Researcher: How does a small protein hold a surface where greasy methionine, isoleucine and tyrosine side chains lie among charged groups, beside a strand offering backbone hydrogen bonds? That is the problem posed by this response regulator receiver domain-containing protein from Christiangramia.

The target is: MTEKIAVIDDDEVYQMIISRYIEKSSAFKQAEYYQFPKEALKYYIENKDNLPSVMLLDINMPLMDGWQFLEALQSQFPDVHDHTKIYIVTSSIAFSDKERFENFPKLAGFLSKPLNVEKLKEIGGSQK

The starting minibinder, of 63 residues, is: MKIRFIVKTKDMEETSRILKRIAAKHGMVANLRIVGVMSPDEVEVQATFISDEELARQMAAHQ

The two are predicted to dock like this:
């Protein structure tokens, strides 16, 4: 069972849905939900222990997209992938996003919305 | 329905459990989202409540 999952996604409806599936998976001890990636980054900068074990990071967010957030996070915490399994999540996989994902080999995965309970059990039950 | 309030970081998990229990009593689901960071010890959160029926409709629409 994974200690903590964080979901960074500006879509309120999706967050309601995924939170229900996270609960049903029973794969995570704690879940945190962030609407704004800059606030998540601020929270992690204040205390490195705030970083989750698993992060579901949406790409298409206003003001700061998921790639910008990932770059900022990696700059602030060069060892972040040693502590956090980061999955990029998107409703539609564009060719440019898939190409960009390949430039970040330390990411745990690149996933299409919607995630279901079975995928979340896999994510939270994975030793990796 | 949406409610915003400030909570101590250490109390977030308990607050989430309480809100979800209250929501369930009324046939609703609740989600607690961090919408602002006030300090290392305090965050602004938004609690969103929707009926079980509405969530089921949203889940059917999000394939």
């Amino acid at each position: 069972m994974t200690e903590k999952i964080a979901v960074i996604d500006d879509d309120e409806v999706y967050q309601m849905i995924i939170s229900r599936y996270i609960e049903k998976s029973s794969a995570f001890k704690q879940a945190e939900y962030y609407q704004f990636p800059k606030e998540a980054l601020k929270y992690y900068i204040e205390n490195k222990d705030n970083l989750p074990s698993v992060m579901l990071l949406d790409i298409n967010m206003p003001l700061m997209d998921g790639w910008q957030f990932l770059e900022a996070l990696q700059s602030q915490f060069p060892d972040v992938h040693d502590h956090t399994k980061i999955y990029i999540v998107t409703s539609s996989i564009a060719f440019s996003d898939k190409e960009r994902f390949e430039n970040f080999p330390k990411l745990a995965g690149f996933l299409s919305k919607p995630l279901n309970v079975e995928k979340l059990k896999e994510i939270g039950g994975s030793q990796k | 329905m949406k409610i915003r309030f400030i909570v101590k970081t250490k109390d977030m998990e308990e607050t989430s459990r309480i809100l979800k229990r209250i929501a369930a009593k009324h046939g609703m689901v609740a989600n607690l989202r961090i919408v602002g960071v006030m300090s290392p010890d305090e965050v602004e959160v938004q609690a969103t409540f929707i009926s079980d029926e509405e969530l089921a409709r949203q889940m059917a629409a999000h394939q």

Modeller: Every structure and binding effect here comes from prediction, with no laboratory test behind it. Each mutant is made from, and compared with, the incumbent, the best binder so far.

Researcher: In the binder's second strand, Val35 rests on target Phe36 and Ser39 grazes target Glu46. Does V35D/S39K weaken or strengthen the grip?

Modeller: Weakens it, the prediction says, leaving no reliable pose. Aspartate may suit an aromatic neighbour poorly, but either mutation could be responsible.

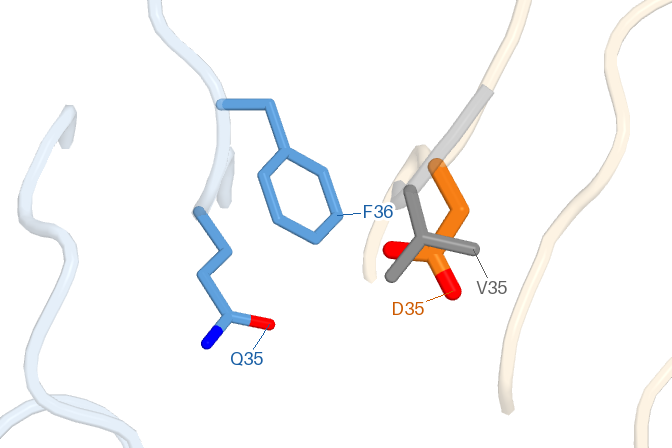
V35D near target Gln35 and Phe36, with the old side chain gray, the new orange and target residues blue. Here and below, any dashes link polar atoms that lie close in one sampled model; the text counts only contacts that most of the models share.

Researcher: The binder's terminal Gln63 brushes target Pro114. How does Q63F affect the bound state?

Modeller: Its predicted stability is essentially unaltered. The ring reaches target Tyr14, Ile17, Lys113 and Pro114, but binder His62 loses target Ile17, perhaps cancelling the benefit. Gln63 stays.

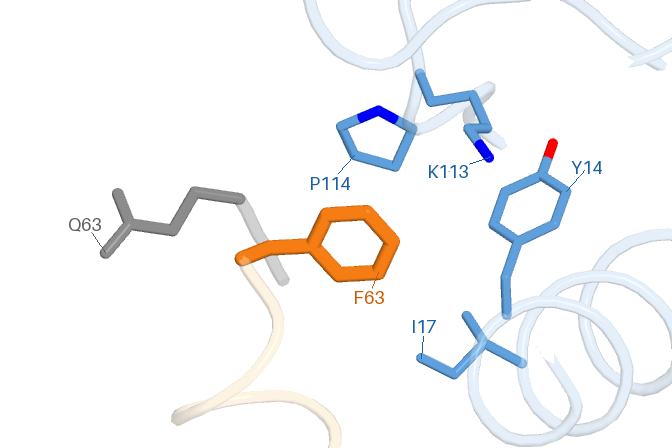
Q63F with target Tyr14, Ile17, Lys113 and Pro114.

Researcher: Third-strand Ile50 of the binder meets target Met16, and second-helix His62 meets target Ile17. With I50Y/H62N, is binding tightened or loosened?

Modeller: Greatly loosened, by the look of the prediction. Without a dependable pose, the cause is unclear.

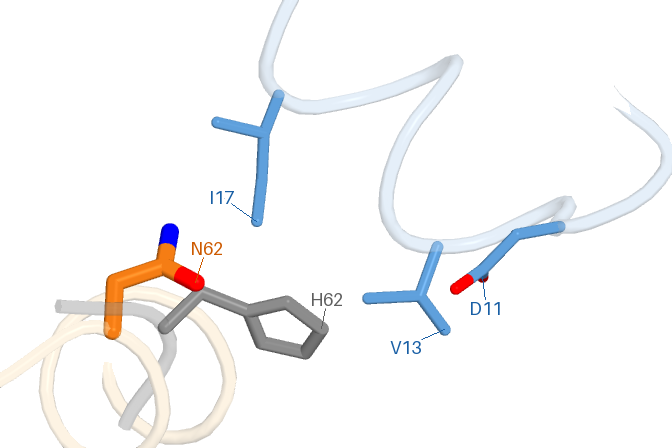
H62N laid onto the incumbent's pose, with target Asp11, Val13 and Ile17.

Researcher: Binder Leu32 skims target Tyr33. Its strand neighbour Arg33 hydrogen-bonds to the target's Asp9 backbone and lies against target Glu12, Gln15, Tyr33 and Gln35. Would L32F/R33K be a gain or a loss?

Modeller: A predicted loss, with uncertain docking. Lysine keeps the charge but may miss arginine's branched hydrogen-bonding tip, though that mutation isn't isolated.

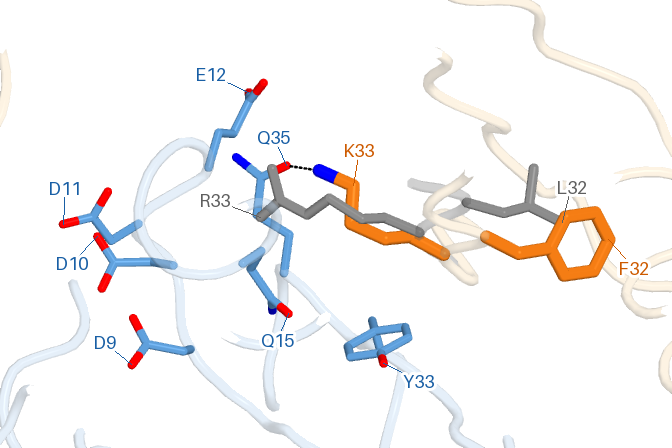
L32F/R33K with target Asp9, Glu12, Gln15, Tyr33 and Gln35.

Researcher: L32F/L55Y also alters binder Leu55, which sits in the second helix against target Met16, Ile17 and Arg20. Is the grip weaker or stronger?

Modeller: Far weaker, as modelled, and no clear pose emerges. Burying a hydroxyl might be costly, but binder Phe32 could also contribute.

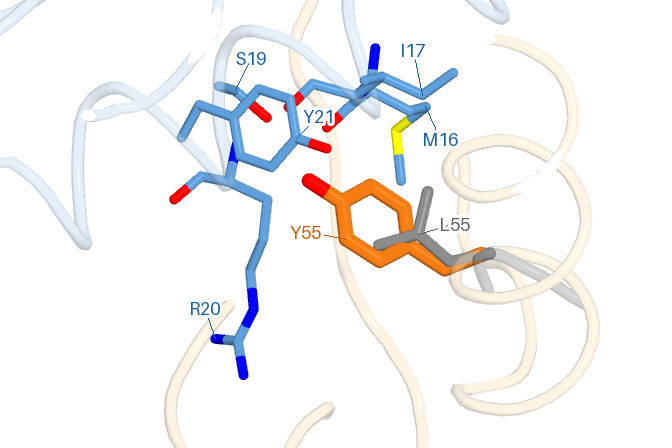
L55Y laid onto the incumbent's pose, with target Met16, Ile17 and Arg20.

Researcher: Binder Val37, in the second strand, touches target Glu39, Lys42 and Tyr43, its backbone hydrogen-bonding to the first two. What does V37S do to the bound state?

Modeller: Computed stability hardly moves. Serine keeps the backbone bonds and trades packing against target Glu39 for a hydrogen bond to Glu46, apparently an even exchange. Valine stays.

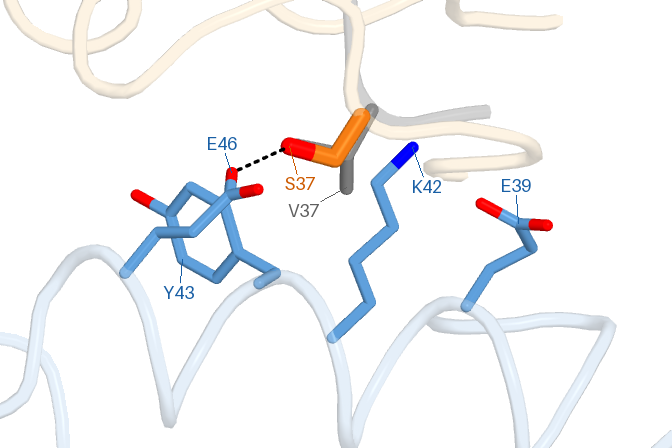
V37S with target Glu39, Lys42, Tyr43 and Glu46.

Researcher: R33Y/V37I replaces that valine and the arginine reaching target Asp9. Is binding tightened or loosened?

Modeller: Loosened, in the prediction, with no trustworthy placement. Tyrosine probably cannot reproduce arginine's polar contacts, although the isoleucine may matter too.

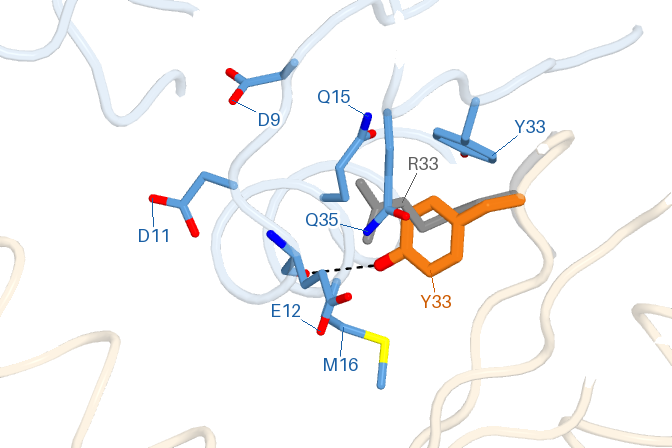
R33Y with target Asp9, Glu12, Gln15, Tyr33 and Gln35.

Researcher: Binder Asn31, also in the second strand, touches target Met16 and Tyr33. Is N31F a gain or a loss?

Modeller: A large predicted gain, and the new incumbent. Phenylalanine contacts target Glu12, Gln15, Met16, Ser19 and Tyr33, plausibly filling space between helix and strand better than a small polar amide. Binder Arg33 gains a hydrogen bond to the target's Asp10 backbone, and binder Gln46 one to target Glu12, while some packing elsewhere disappears.

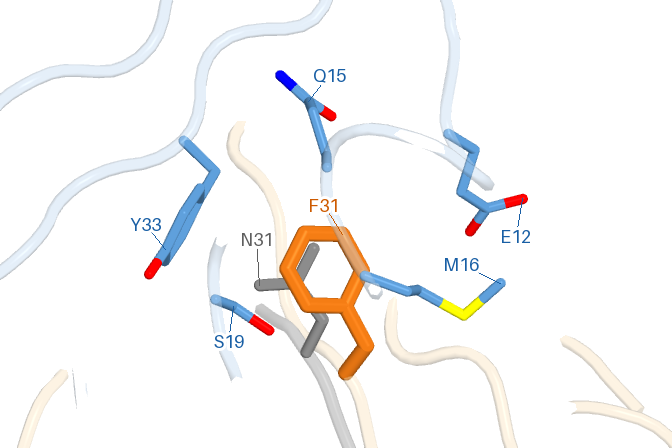
N31F with target Glu12, Gln15, Met16, Ser19 and Tyr33.

Researcher: In the binder's first helix, Glu13 leans on target Gln30 and Lys20 forms a salt bridge with target Glu23. Does E13D/K20L weaken or strengthen the grip?

Modeller: Weakens the predicted grip. Both replacements scarcely reach their partners, suggesting that lost length, lost charge or both matter.

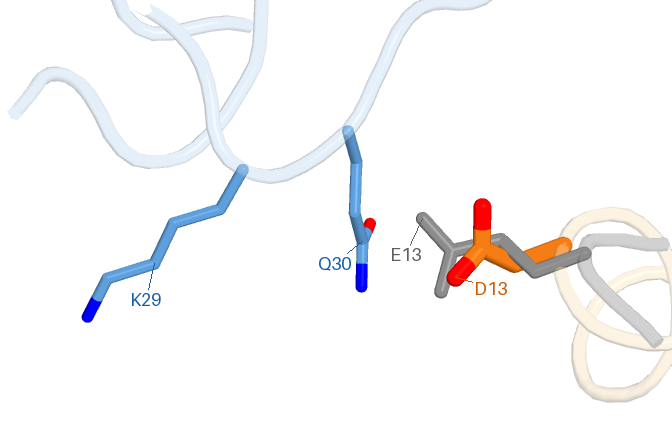
E13D with target Lys29 and Gln30.

Researcher: K20G/L32F changes that bridging lysine and the leucine skimming target Tyr33. How does the bound state respond?

Modeller: It is predicted to be destabilised. Glycine makes no consistent contact, and phenylalanine still only skims target Tyr33. The missing bridge or a floppier helix could explain it.

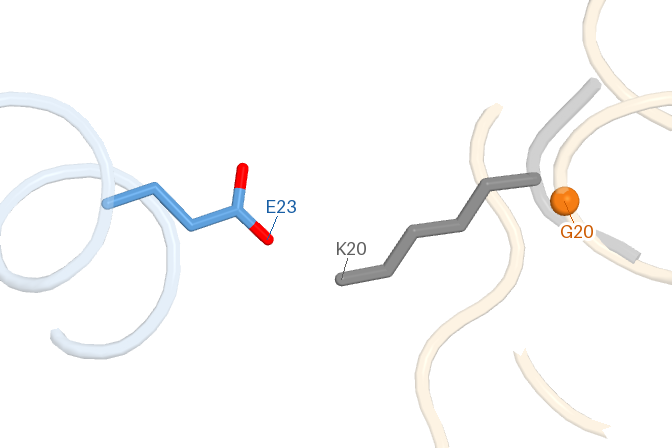
K20G with target Glu23.

Researcher: Binder Gly36 grazes target Glu39, while binder Leu55 now contacts target Met16 and Arg20. Does G36K/L55F tighten or loosen binding?

Modeller: Tightens it, as computed, and both mutations carry forward. Lysine remains marginal, phenylalanine adds target Ile17, and binder Arg33 gains a salt bridge to target Glu12. Fuller hydrophobic packing may help, though neither mutation is isolated.

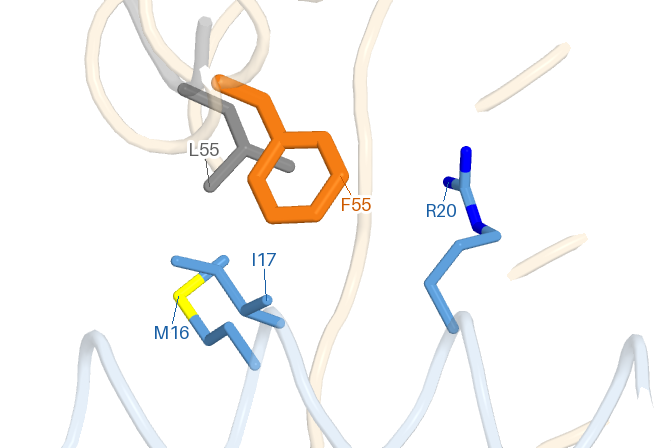
L55F with target Met16, Ile17 and Arg20.

Researcher: Binder Glu13 now touches target Gln30 and hydrogen-bonds to the target's Ala31 backbone; binder Ser39 brushes target Glu46. Would E13Q/S39R be a gain or a loss?

Modeller: A large predicted loss. The pose is unresolved, so contacts cannot explain it.

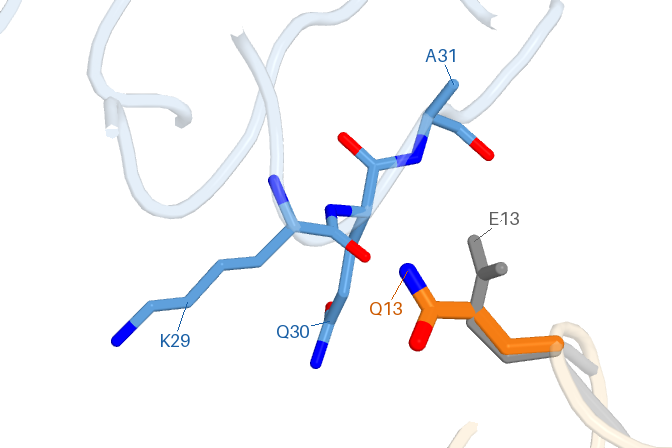
E13Q laid onto the incumbent's pose, with target Lys29, Gln30 and Ala31.

Researcher: Binder Arg33 engages target Asp10, Glu12, Gln15, Tyr33 and Gln35, and binder Ile50 meets target Met16. What happens to the grip with R33A/I50A?

Modeller: It weakens sharply in the model. Binder Ala50 still touches target Met16, but binder Ala33 retains only target Tyr33, and binder Ile34 loses its backbone bond to target Gln35. Losing arginine's network probably contributes.

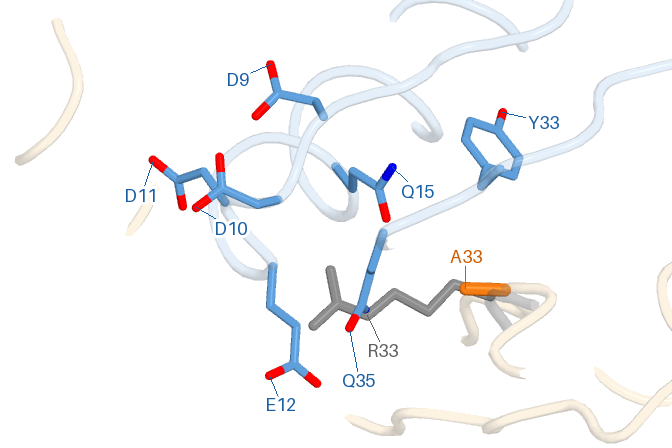
R33A with target Asp10, Glu12, Gln15, Tyr33 and Gln35.

Researcher: Binder Leu32 skims target Tyr33, and Pro40, in a binder loop, rests on target Glu46. How would you characterise the bound state with L32I/P40R?

Modeller: About as stable, by prediction, so neither is kept. Contacts are similar, and arginine forms no salt bridge with that glutamate.

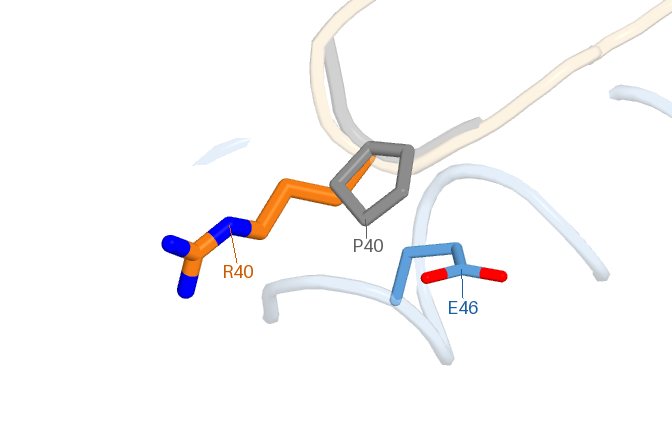
P40R with target Glu46.

Researcher: F31Y/R33H changes the binder's ring beside target Met16 and its arginine bridging to target Glu12. Is binding tightened or loosened?

Modeller: Much loosened, the model suggests, with no settled pose. An added hydroxyl and histidine's shorter reach are both possible causes.

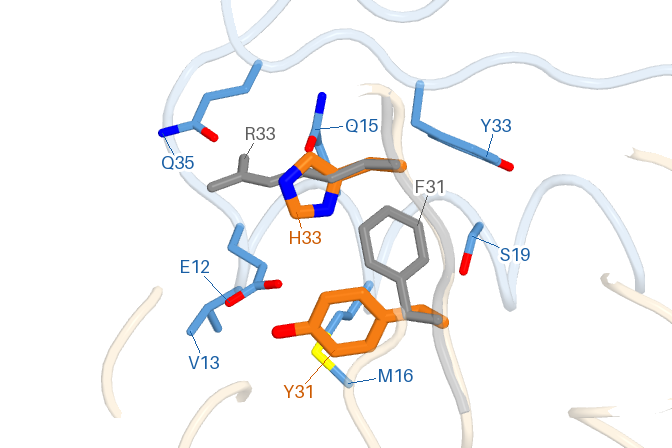
F31Y/R33H laid onto the incumbent's pose, with target Glu12, Gln15, Met16 and Tyr33.

Researcher: Binder Phe31 and Ile50 both touch target Met16. Is F31Y/I50L a gain or a loss?

Modeller: A heavy computed loss, again without reliable docking. Both mutants carrying F31Y fare badly, hinting that the hydroxyl fits poorly, though each has another mutation.

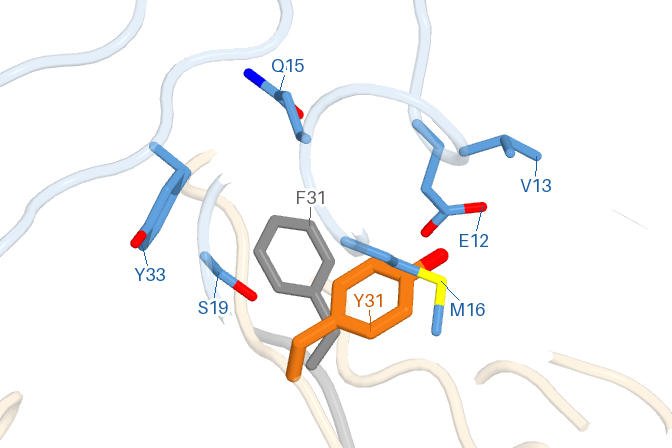
F31Y laid onto the incumbent's pose, with target Gln15, Met16, Ser19 and Tyr33.

Researcher: F31I/K36I replaces that same ring and the lysine grazing target Glu39. Does the grip weaken or strengthen?

Modeller: The predicted grip weakens greatly, and placement is uncertain. Branched isoleucine may not substitute for a flat ring, but K36I could share the blame.

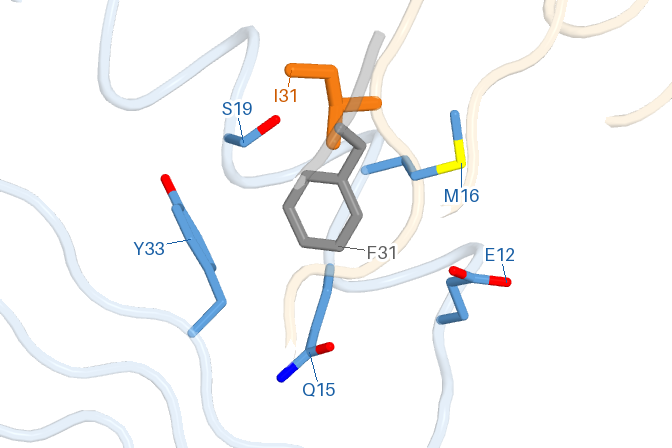
F31I laid onto the incumbent's pose, with target Gln15, Met16, Ser19 and Tyr33.

Researcher: Binder Thr9, in the first helix, touches target Tyr43; binder His62 now touches target Val13 and Ile17. How does T9K/H62Y affect the bound state?

Modeller: It is stabilised in the prediction, and both mutations are kept. Lysine retains target Tyr43 and bridges to Glu32, despite the target's like-charged Lys4 nearby. Tyrosine lies against target Tyr14 and Ile17, while binder Pro40 loses target Glu46. Charge pairing, aromatic packing or both may account for the gain.

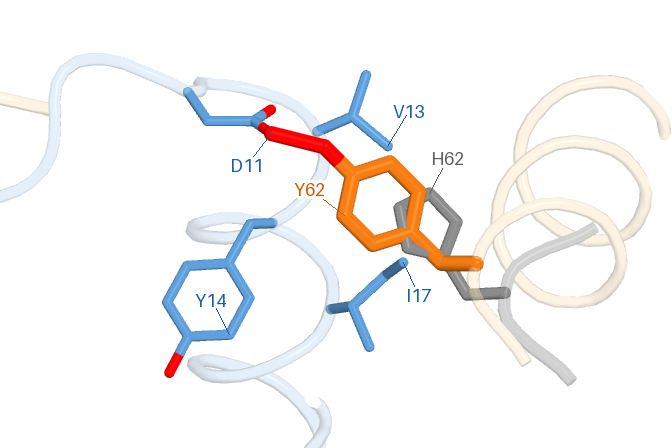
H62Y with target Asp11, Val13, Tyr14 and Ile17.

Researcher: Which design is best overall?

Modeller: T9K/N31F/G36K/L55F/H62Y, predicted to bind far better than the start, with a confidently modelled interface.

Its sequence is: MKIRFIVKKKDMEETSRILKRIAAKHGMVAFLRIVKVMSPDEVEVQATFISDEEFARQMAAYQ

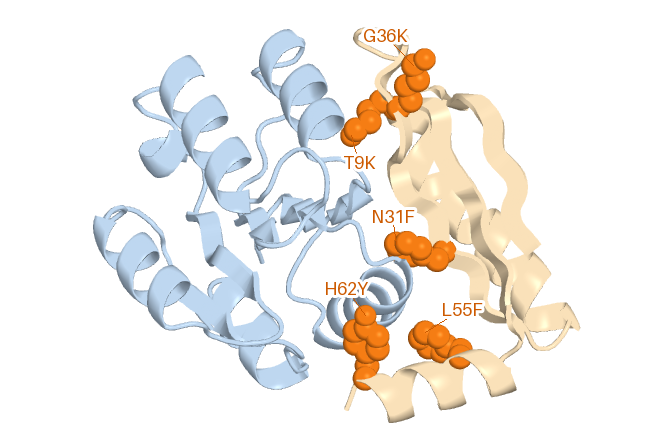
The final complex, target pale blue and binder pale orange, with side chains that differ from the start as orange spheres.

Researcher: What does this target want from a binder?

Modeller: The predictions favour a binder strand whose Ile34 backbone pairs with target Tyr33 and Gln35. That strand should carry phenylalanine at 31, between target Met16 and Tyr33, and arginine at 33, reaching target Asp10, Glu12 and Gln15.

They also favour hydrophobic and aromatic cover from binder Ile50, Phe55, Met59 and Tyr62 over the target helix bearing Tyr14, Met16, Ile17 and Tyr21. Around this, binder Lys9 and Lys20 pair with target Glu32 and Glu23, and binder Glu13 reaches the target's Ala31 backbone.

They argue against replacing binder Phe31 or Arg33, putting tyrosine at binder positions 50 or 55, or stripping the first helix's polar contacts, although those warnings rest mostly on paired mutations.